# Editing a nanobody against a pyridoxamine 5'-phosphate oxidase family protein

The target, from a Peptococcaceae bacterium: MEKAQAIATAEEILQRVSTLVLATIGENGFPNARTMRKHAMNKSLETIYFTTETGSRKTKELTNNNKVCVHYYETGEKGHMCIFLEGEALVTRDKSVREKLWTETSLRRYPQGVDDPNYTVIIVKPQKLRLAMGKDSFEFSL

The starting nanobody (VHH): QVQLQESGGGLVQPGGSLRLSCAASGTLADLILLGWYRQAPGKERELVASIDSTGFTNYAESVEGRFTISRDNVKNTLYLQMNSLKPEDTAMYYCRDFLGTSWGQGTQVTVSS

Folding the sequences together gives this model.
Amino acid sequence: MEKAQAIATAEEILQRVSTLVLATIGENGFPNARTMRKHAMNKSLETIYFTTETGSRKTKELTNNNKVCVHYYETGEKGHMCIFLEGEALVTRDKSVREKLWTETSLRRYPQGVDDPNYTVIIVKPQKLRLAMGKDSFEFSL
Amino acid sequence: QVQLQESGGGLVQPGGSLRLSCAASGTLADLILLGWYRQAPGKERELVASIDSTGFTNYAESVEGRFTISRDNVKNTLYLQMNSLKPEDTAMYYCRDFLGTSWGQGTQVTVSS
């Protein structure tokens, strides 16, 4: 599988899934993982965005060690396909980023609007793509 | 295309202080998310501190309370004030535009008696 084909496949699946798994490095070195809603802006492997609560456990973990894995998968006619994006994440409250991710439903979670003090964004920069299809596994630097 | 260049490293005794600078060739205010990283010999490069365009900061647990990241958009410079330095802070220090594609040359900090 060529790199360009692997990236295109991972991006197509990304656009179809509704949730992603975000894995972080937790206290005392154990991994933590949780499901995250896939924001509709996430169409490219160049940058992955999540919205979260200011001061949450995951945001504190990222300040200590910002290495992450984003995982998602799809099962279909071609079988079970797993995507793993290894990279780094940083937490931000930059207004242009908050506005970019703001949707009509965001008020349910952030009732004070785009400037809600609880409204925080995680930005992931993927550095490695791993794609697994049955027994086959492919890895690419991004 | 903004280029970043680190300076201000040096040799310092335990308990001492240094201020690192990171000069930007373009407009620093246009960079959303900036950070300082360090790499000690034989170790992986690790995040030390980050700051966004609003002044929101994050610090690694190992440096919290001792290091302060700041940005001066008028001078186009990112800073790292390092106080109460310890031998384990010895590393090559790098500044980075998190959303950018390149690293600078770095500046060496050595904490030794």

Numbering is sequential along each chain and follows no antibody scheme. The site centres on a target strand running from Glu88 through Leu90 to Thr92. It continues through loop residues Arg93 and Asp94 into a helix carrying Lys95 to Arg98. Target Ile123 and Lys125, and the stretch around Thr63 and Lys67, also meet the binder, which uses all three CDR loops and part of its framework.

Every structure and binding outcome here is a prediction, with no experimental measurement behind it.

## Thr54→His, Phe56→Thr and Asn58→Ser

In CDR2, Thr54 touches target Asp94, Phe56 lies across target Val91, Thr92 and Arg93, and Asn58 meets target Thr63. Do these edits reduce binding?

Yes, predicted binding falls sharply, so the starting design stays. His54 hydrogen-bonds to target Asp94, but Thr56 makes no lasting contact, Ser58 only grazes the target, and binder Asp52 loses two hydrogen bonds. Removing the aromatic ring may unsettle the loop, although no edit is isolated.

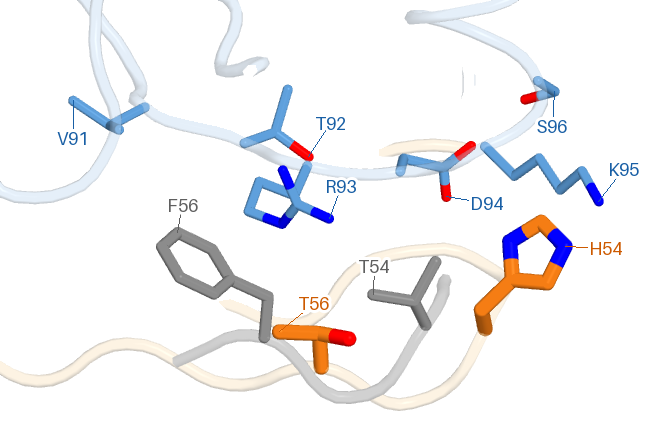
Thr54→His and Phe56→Thr beside target Val91 to Ser96, with old side chains gray, new ones orange and target residues blue. Here and below, any dashes link polar atoms that lie close in one sampled model; the discussion ignores those that don't recur across predictions.

## Ser53→Arg and Thr54→Asp

Both CDR2 residues meet target Asp94, Ser53 through a hydrogen bond and Thr54 through packing. How does giving them charges affect affinity?

Predicted affinity increases, and this mutant becomes the best design so far. Arg53 forms a salt bridge with target Asp94 and a hydrogen bond with target Ser96. Asp54 pairs with target Arg98 and hydrogen-bonds to the target backbone at Lys95. These matches probably outweigh the cost of placing Asp54 near the target's similarly charged Asp94.

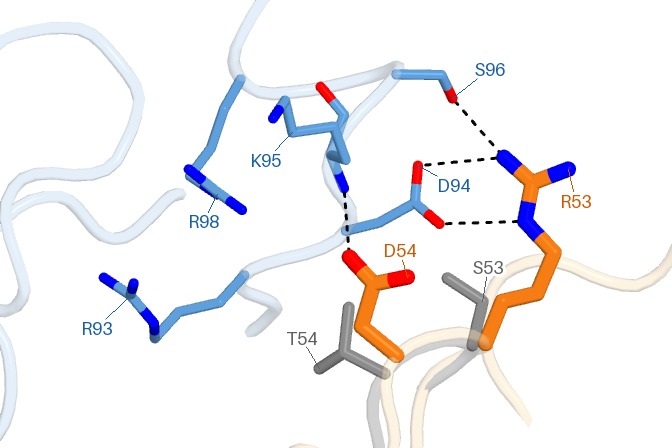
Ser53→Arg and Thr54→Asp with target Asp94, Lys95, Ser96 and Arg98.

## Ser50→Ile and Phe56→Gln

In CDR2, Ser50 rests against target Leu90, while Phe56 covers target Val91 to Arg93. Would these edits be a step backward?

Yes, modelled binding worsens greatly, and neither is kept. Ile50 still touches target Leu90, but Gln56 finds no stable partner, and binder Glu44 loses its salt bridge to target Lys67. A flexible, polar glutamine is probably a poor substitute for a flat ring, and the branched isoleucine may add crowding.

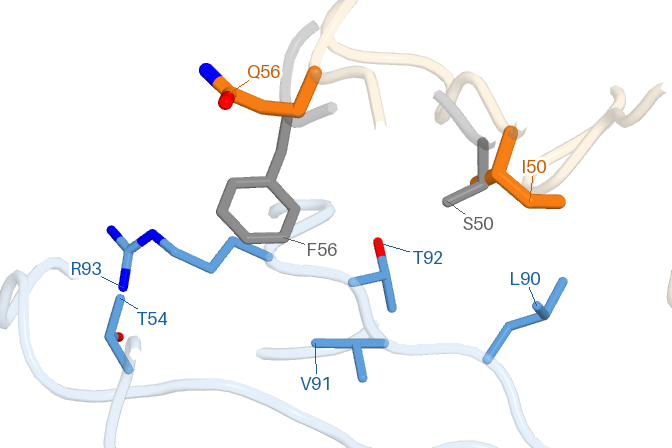
Ser50→Ile and Phe56→Gln with target Leu90 to Arg93.

## Asp54→Ser and Leu99→Phe

Binder Asp54 engages target Lys95 and Arg98, and CDR3's Leu99 makes a backbone hydrogen bond with target Lys125. Would you keep this mutant or drop it?

Either way, predicted binding hardly shifts, so the best design so far stands. Ser54 gives up both interactions, while Phe99 keeps the backbone bond and touches target Ile123. The Asp54 salt bridge seems dispensable, though the added packing or reduced repulsion from target Asp94 could mask its loss.

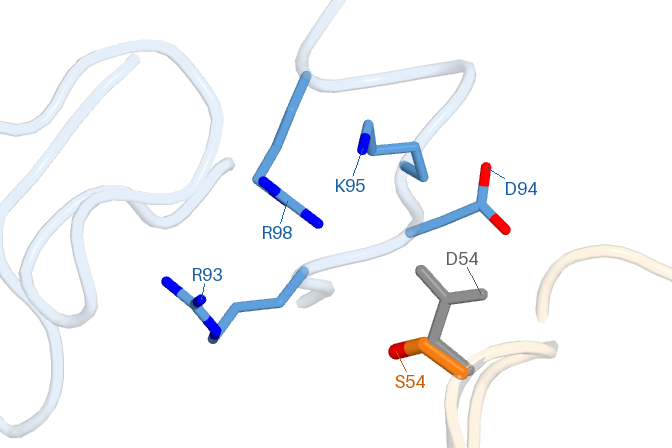
Asp54→Ser with target Arg93, Asp94, Lys95 and Arg98.

## Ile32→Leu and Gly100→Ser

CDR1's Ile32 leans on target Asp94 and Val97, and CDR3's Gly100 shares a backbone hydrogen bond with target Lys125. Do these edits reduce binding?

No, computed binding holds, and the mutant is set aside. Leu32 keeps the same partners, as might be expected of a similarly sized hydrophobic residue. Ser100 loses the backbone bond, which therefore appears to contribute little.

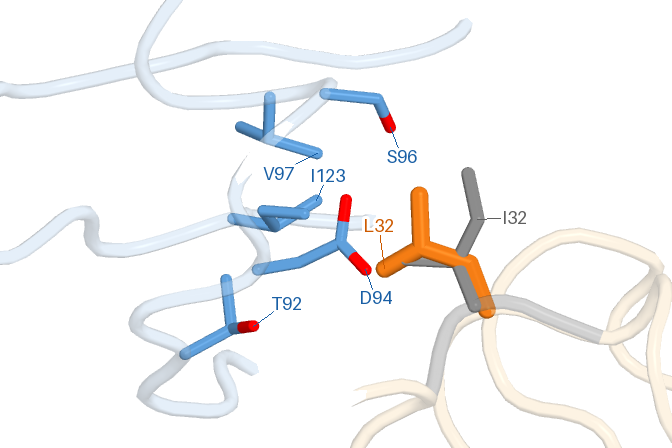
Ile32→Leu with target Thr92, Asp94 and Val97.

## Asp30→Arg, Phe56→Tyr and Asn58→Ser

CDR1's Asp30 has no regular partner. Binder Phe56 covers target Val91 to Arg93, and binder Asn58 touches target Thr63 and hydrogen-bonds to the target's Val91 backbone. What happens to affinity?

There is no discernible predicted effect, and nothing is carried forward. Arg30 remains unengaged, Tyr56 holds target Val91 and Arg93, and Ser58 keeps only target Thr63. Tyrosine's ring apparently does most of phenylalanine's work.

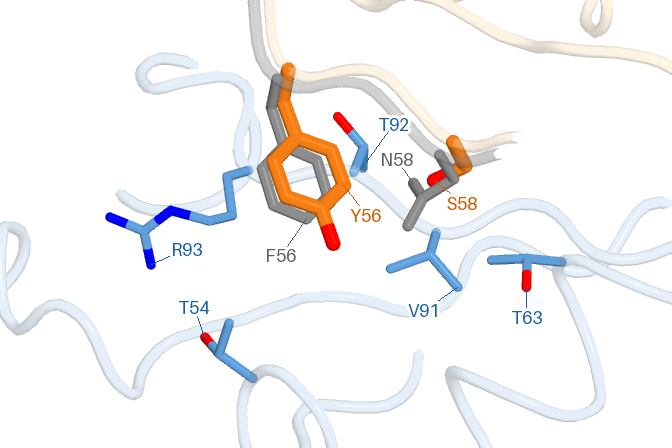
Phe56→Tyr and Asn58→Ser with target Thr63 and Val91 to Arg93.

## Arg53→Lys and Phe98→Ile

Binder Arg53 bonds with target Asp94 and Ser96. CDR3's Phe98 sits among target Glu88, Ala89, Leu90, Ile123 and Lys125. Would this pair be a step backward?

Yes, predicted binding is far worse, and both edits are discarded. No reliable binding arrangement emerges, so new contacts cannot be read. Charge and hydrophobicity are preserved, which suggests that shape matters: isoleucine lacks the ring's breadth, and lysine lacks arginine's forked hydrogen-bonding tip.

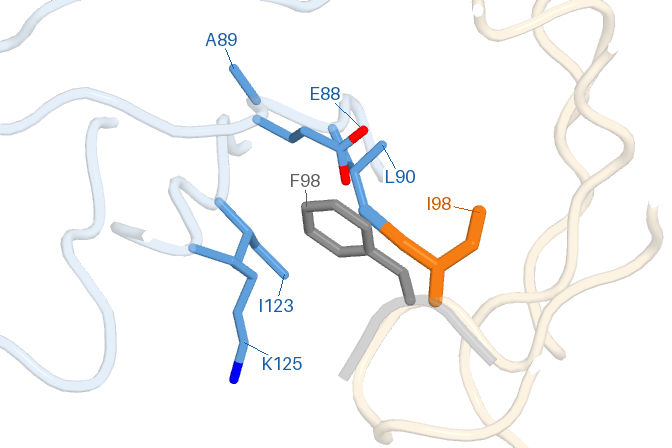
Phe98→Ile with target Glu88 to Leu90, Ile123 and Lys125.

## Phe56→Tyr and Asn58→Val

Binder Phe56 lies along target Val91 to Arg93, while binder Asn58 reaches the target's Thr63 and Val91 backbone. Would you keep this mutant?

It makes little difference to modelled binding, and the best design so far is unchanged. Tyr56 retains the ring's partners. Val58 touches target Thr63 but has no amide for hydrogen bonding, suggesting that the bond to target Val91 is optional.

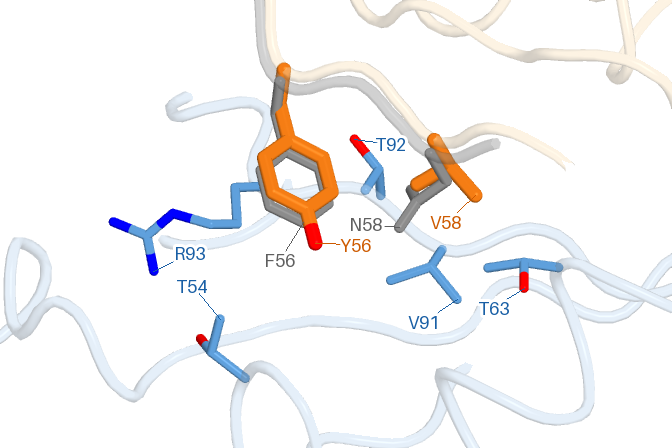
Phe56→Tyr and Asn58→Val with target Thr63 and Val91 to Arg93.

## Phe56→Tyr and Asn58→Ala

Here the same ring edit over target Val91 to Arg93 accompanies a shorter side chain beside target Thr63. Does this reduce binding?

No, predicted binding holds, and the mutant is not adopted. Tyr56 preserves the packing, and even alanine still reaches target Thr63, now joined by binder Leu47. Binder position 58 seems to accept several small residues.

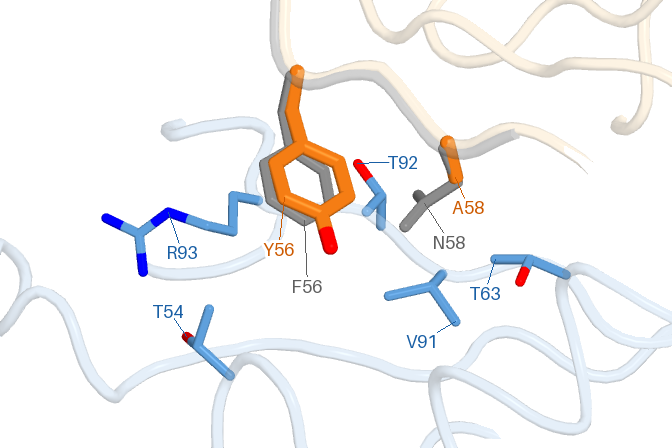
Phe56→Tyr and Asn58→Ala with target Thr63 and Val91 to Arg93.

## Gly55→Arg, Asn58→Val and Gly100→Ser

CDR2's Gly55 has no lasting target contact. Binder Asn58 meets target Thr63 and Val91, and binder Gly100 has its backbone bond with target Lys125. What is the effect on affinity?

Computed affinity increases, and all three edits enter the best design so far. The contacts do not explain the gain: Arg55 and Ser100 have no consistent partners, and Val58 merely retains target Thr63. Val58 and Ser100 each appear in earlier neutral mutants, which hints at Arg55 or the combination without settling the matter.

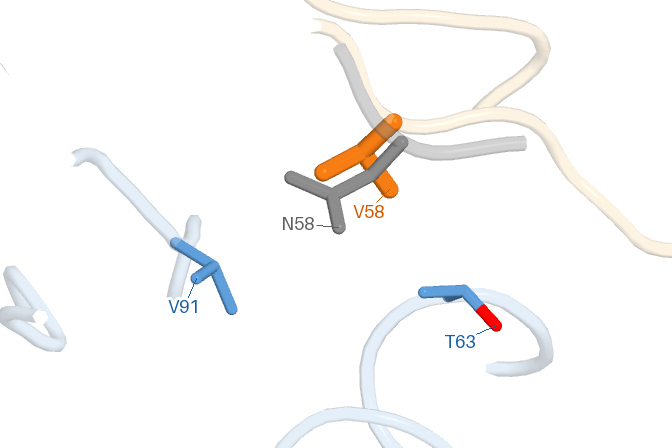
Asn58→Val with target Thr63 and Val91.

## Val58→Ala and Leu99→Phe

Binder Val58 touches target Thr63. Binder Leu99 now rests on target Ile123 as well as making its backbone bond with target Lys125. Would these edits be a step backward?

No, the prediction is more like standing still, so Val58 and Leu99 remain. Both new side chains keep their packing partners, though the backbone bond disappears. Both positions seem to allow some variation in size.

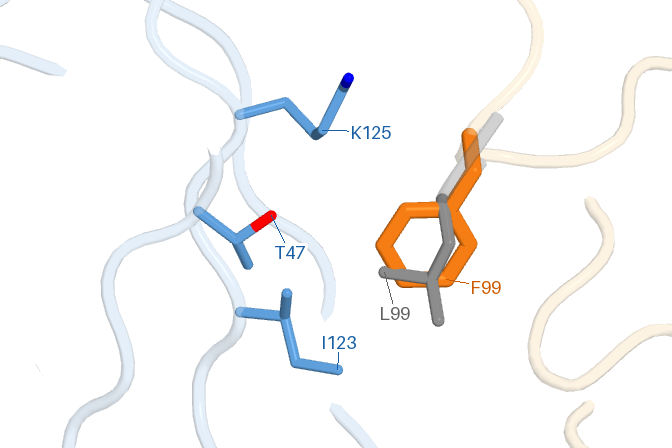
Leu99→Phe with target Thr47, Ile123 and Lys125.

## Ser50→Tyr, Phe98→Ile and Thr101→Gln

Binder Ser50 meets target Leu90, binder Phe98 spans the target's Glu88 to Leu90, Ile123 and Lys125, and CDR3's Thr101 touches target Lys125. Would you keep this mutant or drop it?

Drop it, because predicted binding suffers badly. Tyr50 adds a hydrogen bond to the target's Val91 backbone and Gln101 keeps its partner, but Ile98 reaches only target Leu90. Binder Leu33 and Leu47 also lose some packing. Lost coverage at position 98 and crowding at position 50 are both plausible causes.

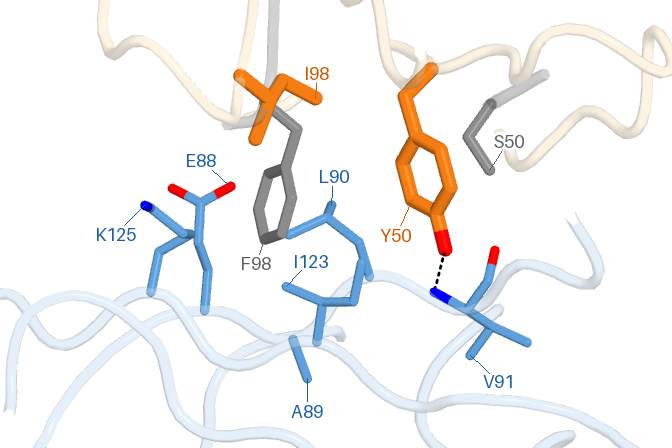
Ser50→Tyr and Phe98→Ile with target Glu88 to Val91, Ile123 and Lys125.

## Ser50→Trp, Arg53→His and Phe56→Tyr

In CDR2, Ser50 touches target Leu90, Arg53 bonds with target Asp94 and Ser96, and Phe56 covers target Val91 to Arg93. Do these edits reduce binding?

Yes, modelled binding drops steeply, and the mutant is rejected. Trp50 still meets target Leu90, but binder Leu47 no longer does. His53 makes only a backbone hydrogen bond with target Asp94, and Tyr56 just brushes target Val91. Since tyrosine is tolerated in other mutants, tryptophan's bulk and the missing salt bridge are likelier causes.

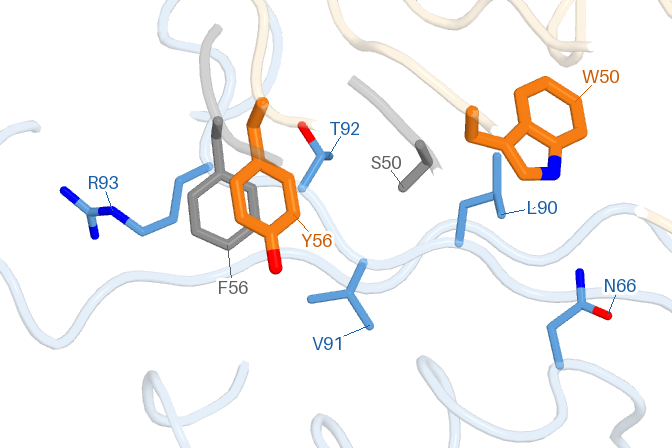
Ser50→Trp and Phe56→Tyr with target Asn66 and Leu90 to Arg93.

## Leu33→Pro, Val58→Phe and Phe98→Tyr

CDR1's Leu33 lies against target Leu90 and Thr92, binder Val58 against target Thr63, and binder Phe98 against the patch around target Leu90 and Ile123. How does affinity respond?

Predicted affinity decreases greatly, with no trustworthy placement of the binder, so the edits are dropped. Proline may distort the backbone, Phe58 may be too large, or Tyr98 may bury an unpartnered hydroxyl. This mutant cannot separate those possibilities.

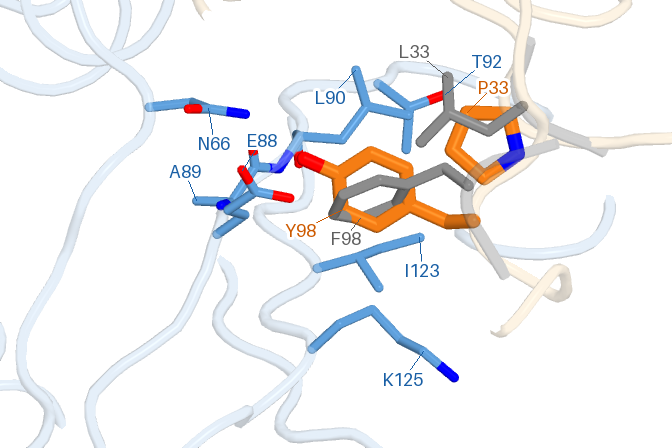
Leu33→Pro and Phe98→Tyr with target Glu88, Leu90, Thr92 and Ile123.

## Asp54→Ala and Phe56→Ala

Binder Asp54 holds target Lys95 and Arg98, and binder Phe56 covers target Val91 to Arg93. Would trimming both be a step backward?

Yes, computed binding worsens greatly, and neither edit is kept. Neither alanine maintains contact, and binder Asp52 loses its hydrogen bonds to the target backbone. Because serine is tolerated at position 54, the missing ring is the stronger suspect.

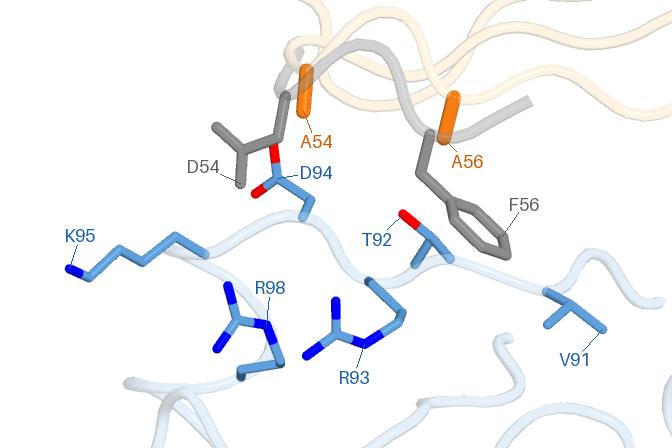
Asp54→Ala and Phe56→Ala with target Val91 to Lys95 and Arg98.

## Leu33→Arg and Tyr59→Trp

Binder Leu33 presses against target Leu90 and Thr92, whereas CDR2's Tyr59 only skims target Thr63. Would you keep this mutant or drop it?

Drop it, since predicted binding is much weaker and the binder's position becomes uncertain. Burying a charge beside the target's hydrophobic Leu90 would probably be costly, although the larger Trp59 may also contribute.

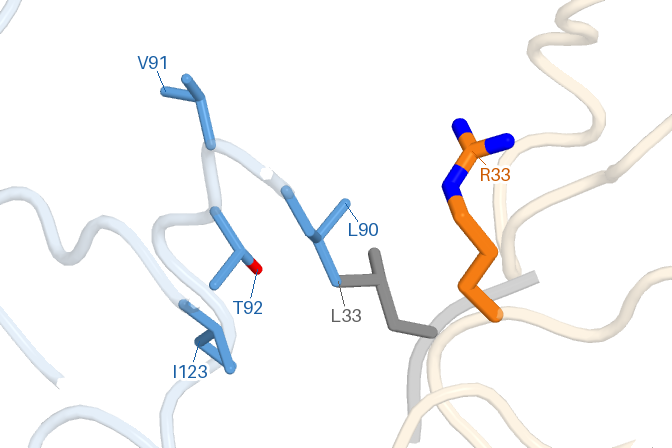
Leu33→Arg with target Leu90 to Thr92 and Ile123.

## Leu33→His, Asp52→Trp and Val58→Gln

CDR2's Asp52 hydrogen-bonds to target Thr92 and the target backbone at Arg93 and Asp94. Binder Leu33 touches target Leu90 and Thr92, and binder Val58 touches target Thr63. Do these edits reduce binding?

Yes, expected binding falls severely, and the mutant is discarded without a dependable model of its contacts. Tryptophan probably cannot reproduce aspartate's compact hydrogen-bond network, and the more polar His33 and Gln58 may pack less well.

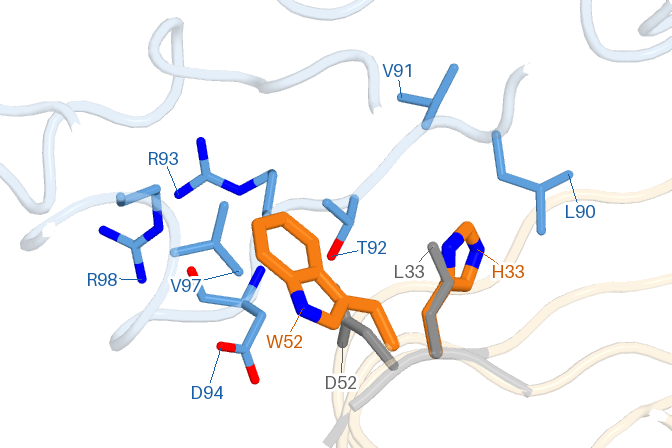
Leu33→His and Asp52→Trp, overlaid on the earlier design's pose, with target Leu90 to Asp94, Val97 and Arg98.

## Asp52→Ile and Arg96→Asp

Binder Asp52 hydrogen-bonds along target Thr92 to Asp94, and CDR3's Arg96 forms a salt bridge with target Glu88. What do these edits do to affinity?

Predicted affinity decreases sharply, no convincing complex emerges, and neither edit is retained. Isoleucine's side chain cannot hydrogen-bond, and Asp96 would face a like charge in target Glu88. Either could account for the loss.

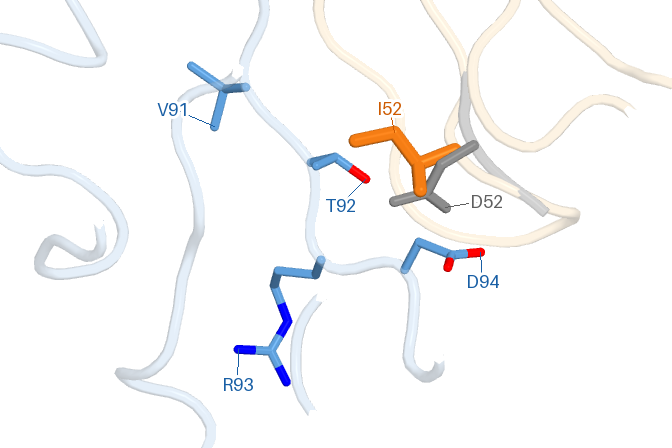
Asp52→Ile, overlaid on the earlier design's pose, with target Val91 to Asp94.

## What this target wants from a binder

The best design overall: QVQLQESGGGLVQPGGSLRLSCAASGTLADLILLGWYRQAPGKERELVASIDRDRFTVYAESVEGRFTISRDNVKNTLYLQMNSLKPEDTAMYYCRDFLSTSWGQGTQVTVSS

It carries Ser53→Arg, Thr54→Asp, Gly55→Arg, Asn58→Val and Gly100→Ser. It is predicted to bind far better than the starting nanobody, through a confidently modelled interface.

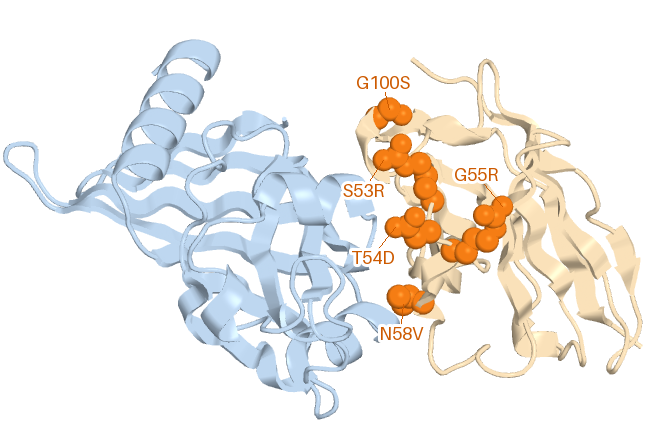
The final complex, with the target pale blue, the binder pale orange and side chains that differ from the start as orange spheres.

The predictions favor hydrophobic cover along the target strand around Leu90, supplied by binder Leu33, Phe98 and either phenylalanine or tyrosine at position 56. Around that core they favor matched polar groups: binder Asp52 against target Thr92 to Asp94, binder Arg53 against target Asp94, and binder Arg96 against target Glu88. Because every mutant combines edits, these individual roles remain inferences.

Binder Asp54 complements target Arg98 but appears replaceable by serine. Binder positions 32, 58, 99 and 100 tolerate modest changes, and Arg55 accompanies a predicted gain without an evident contact.

The predictions argue for keeping binder position 50 small and for avoiding loss of the rings at 56 and 98, proline or polar residues at 33, hydrophobic replacements at 52, and charge reversal at 96.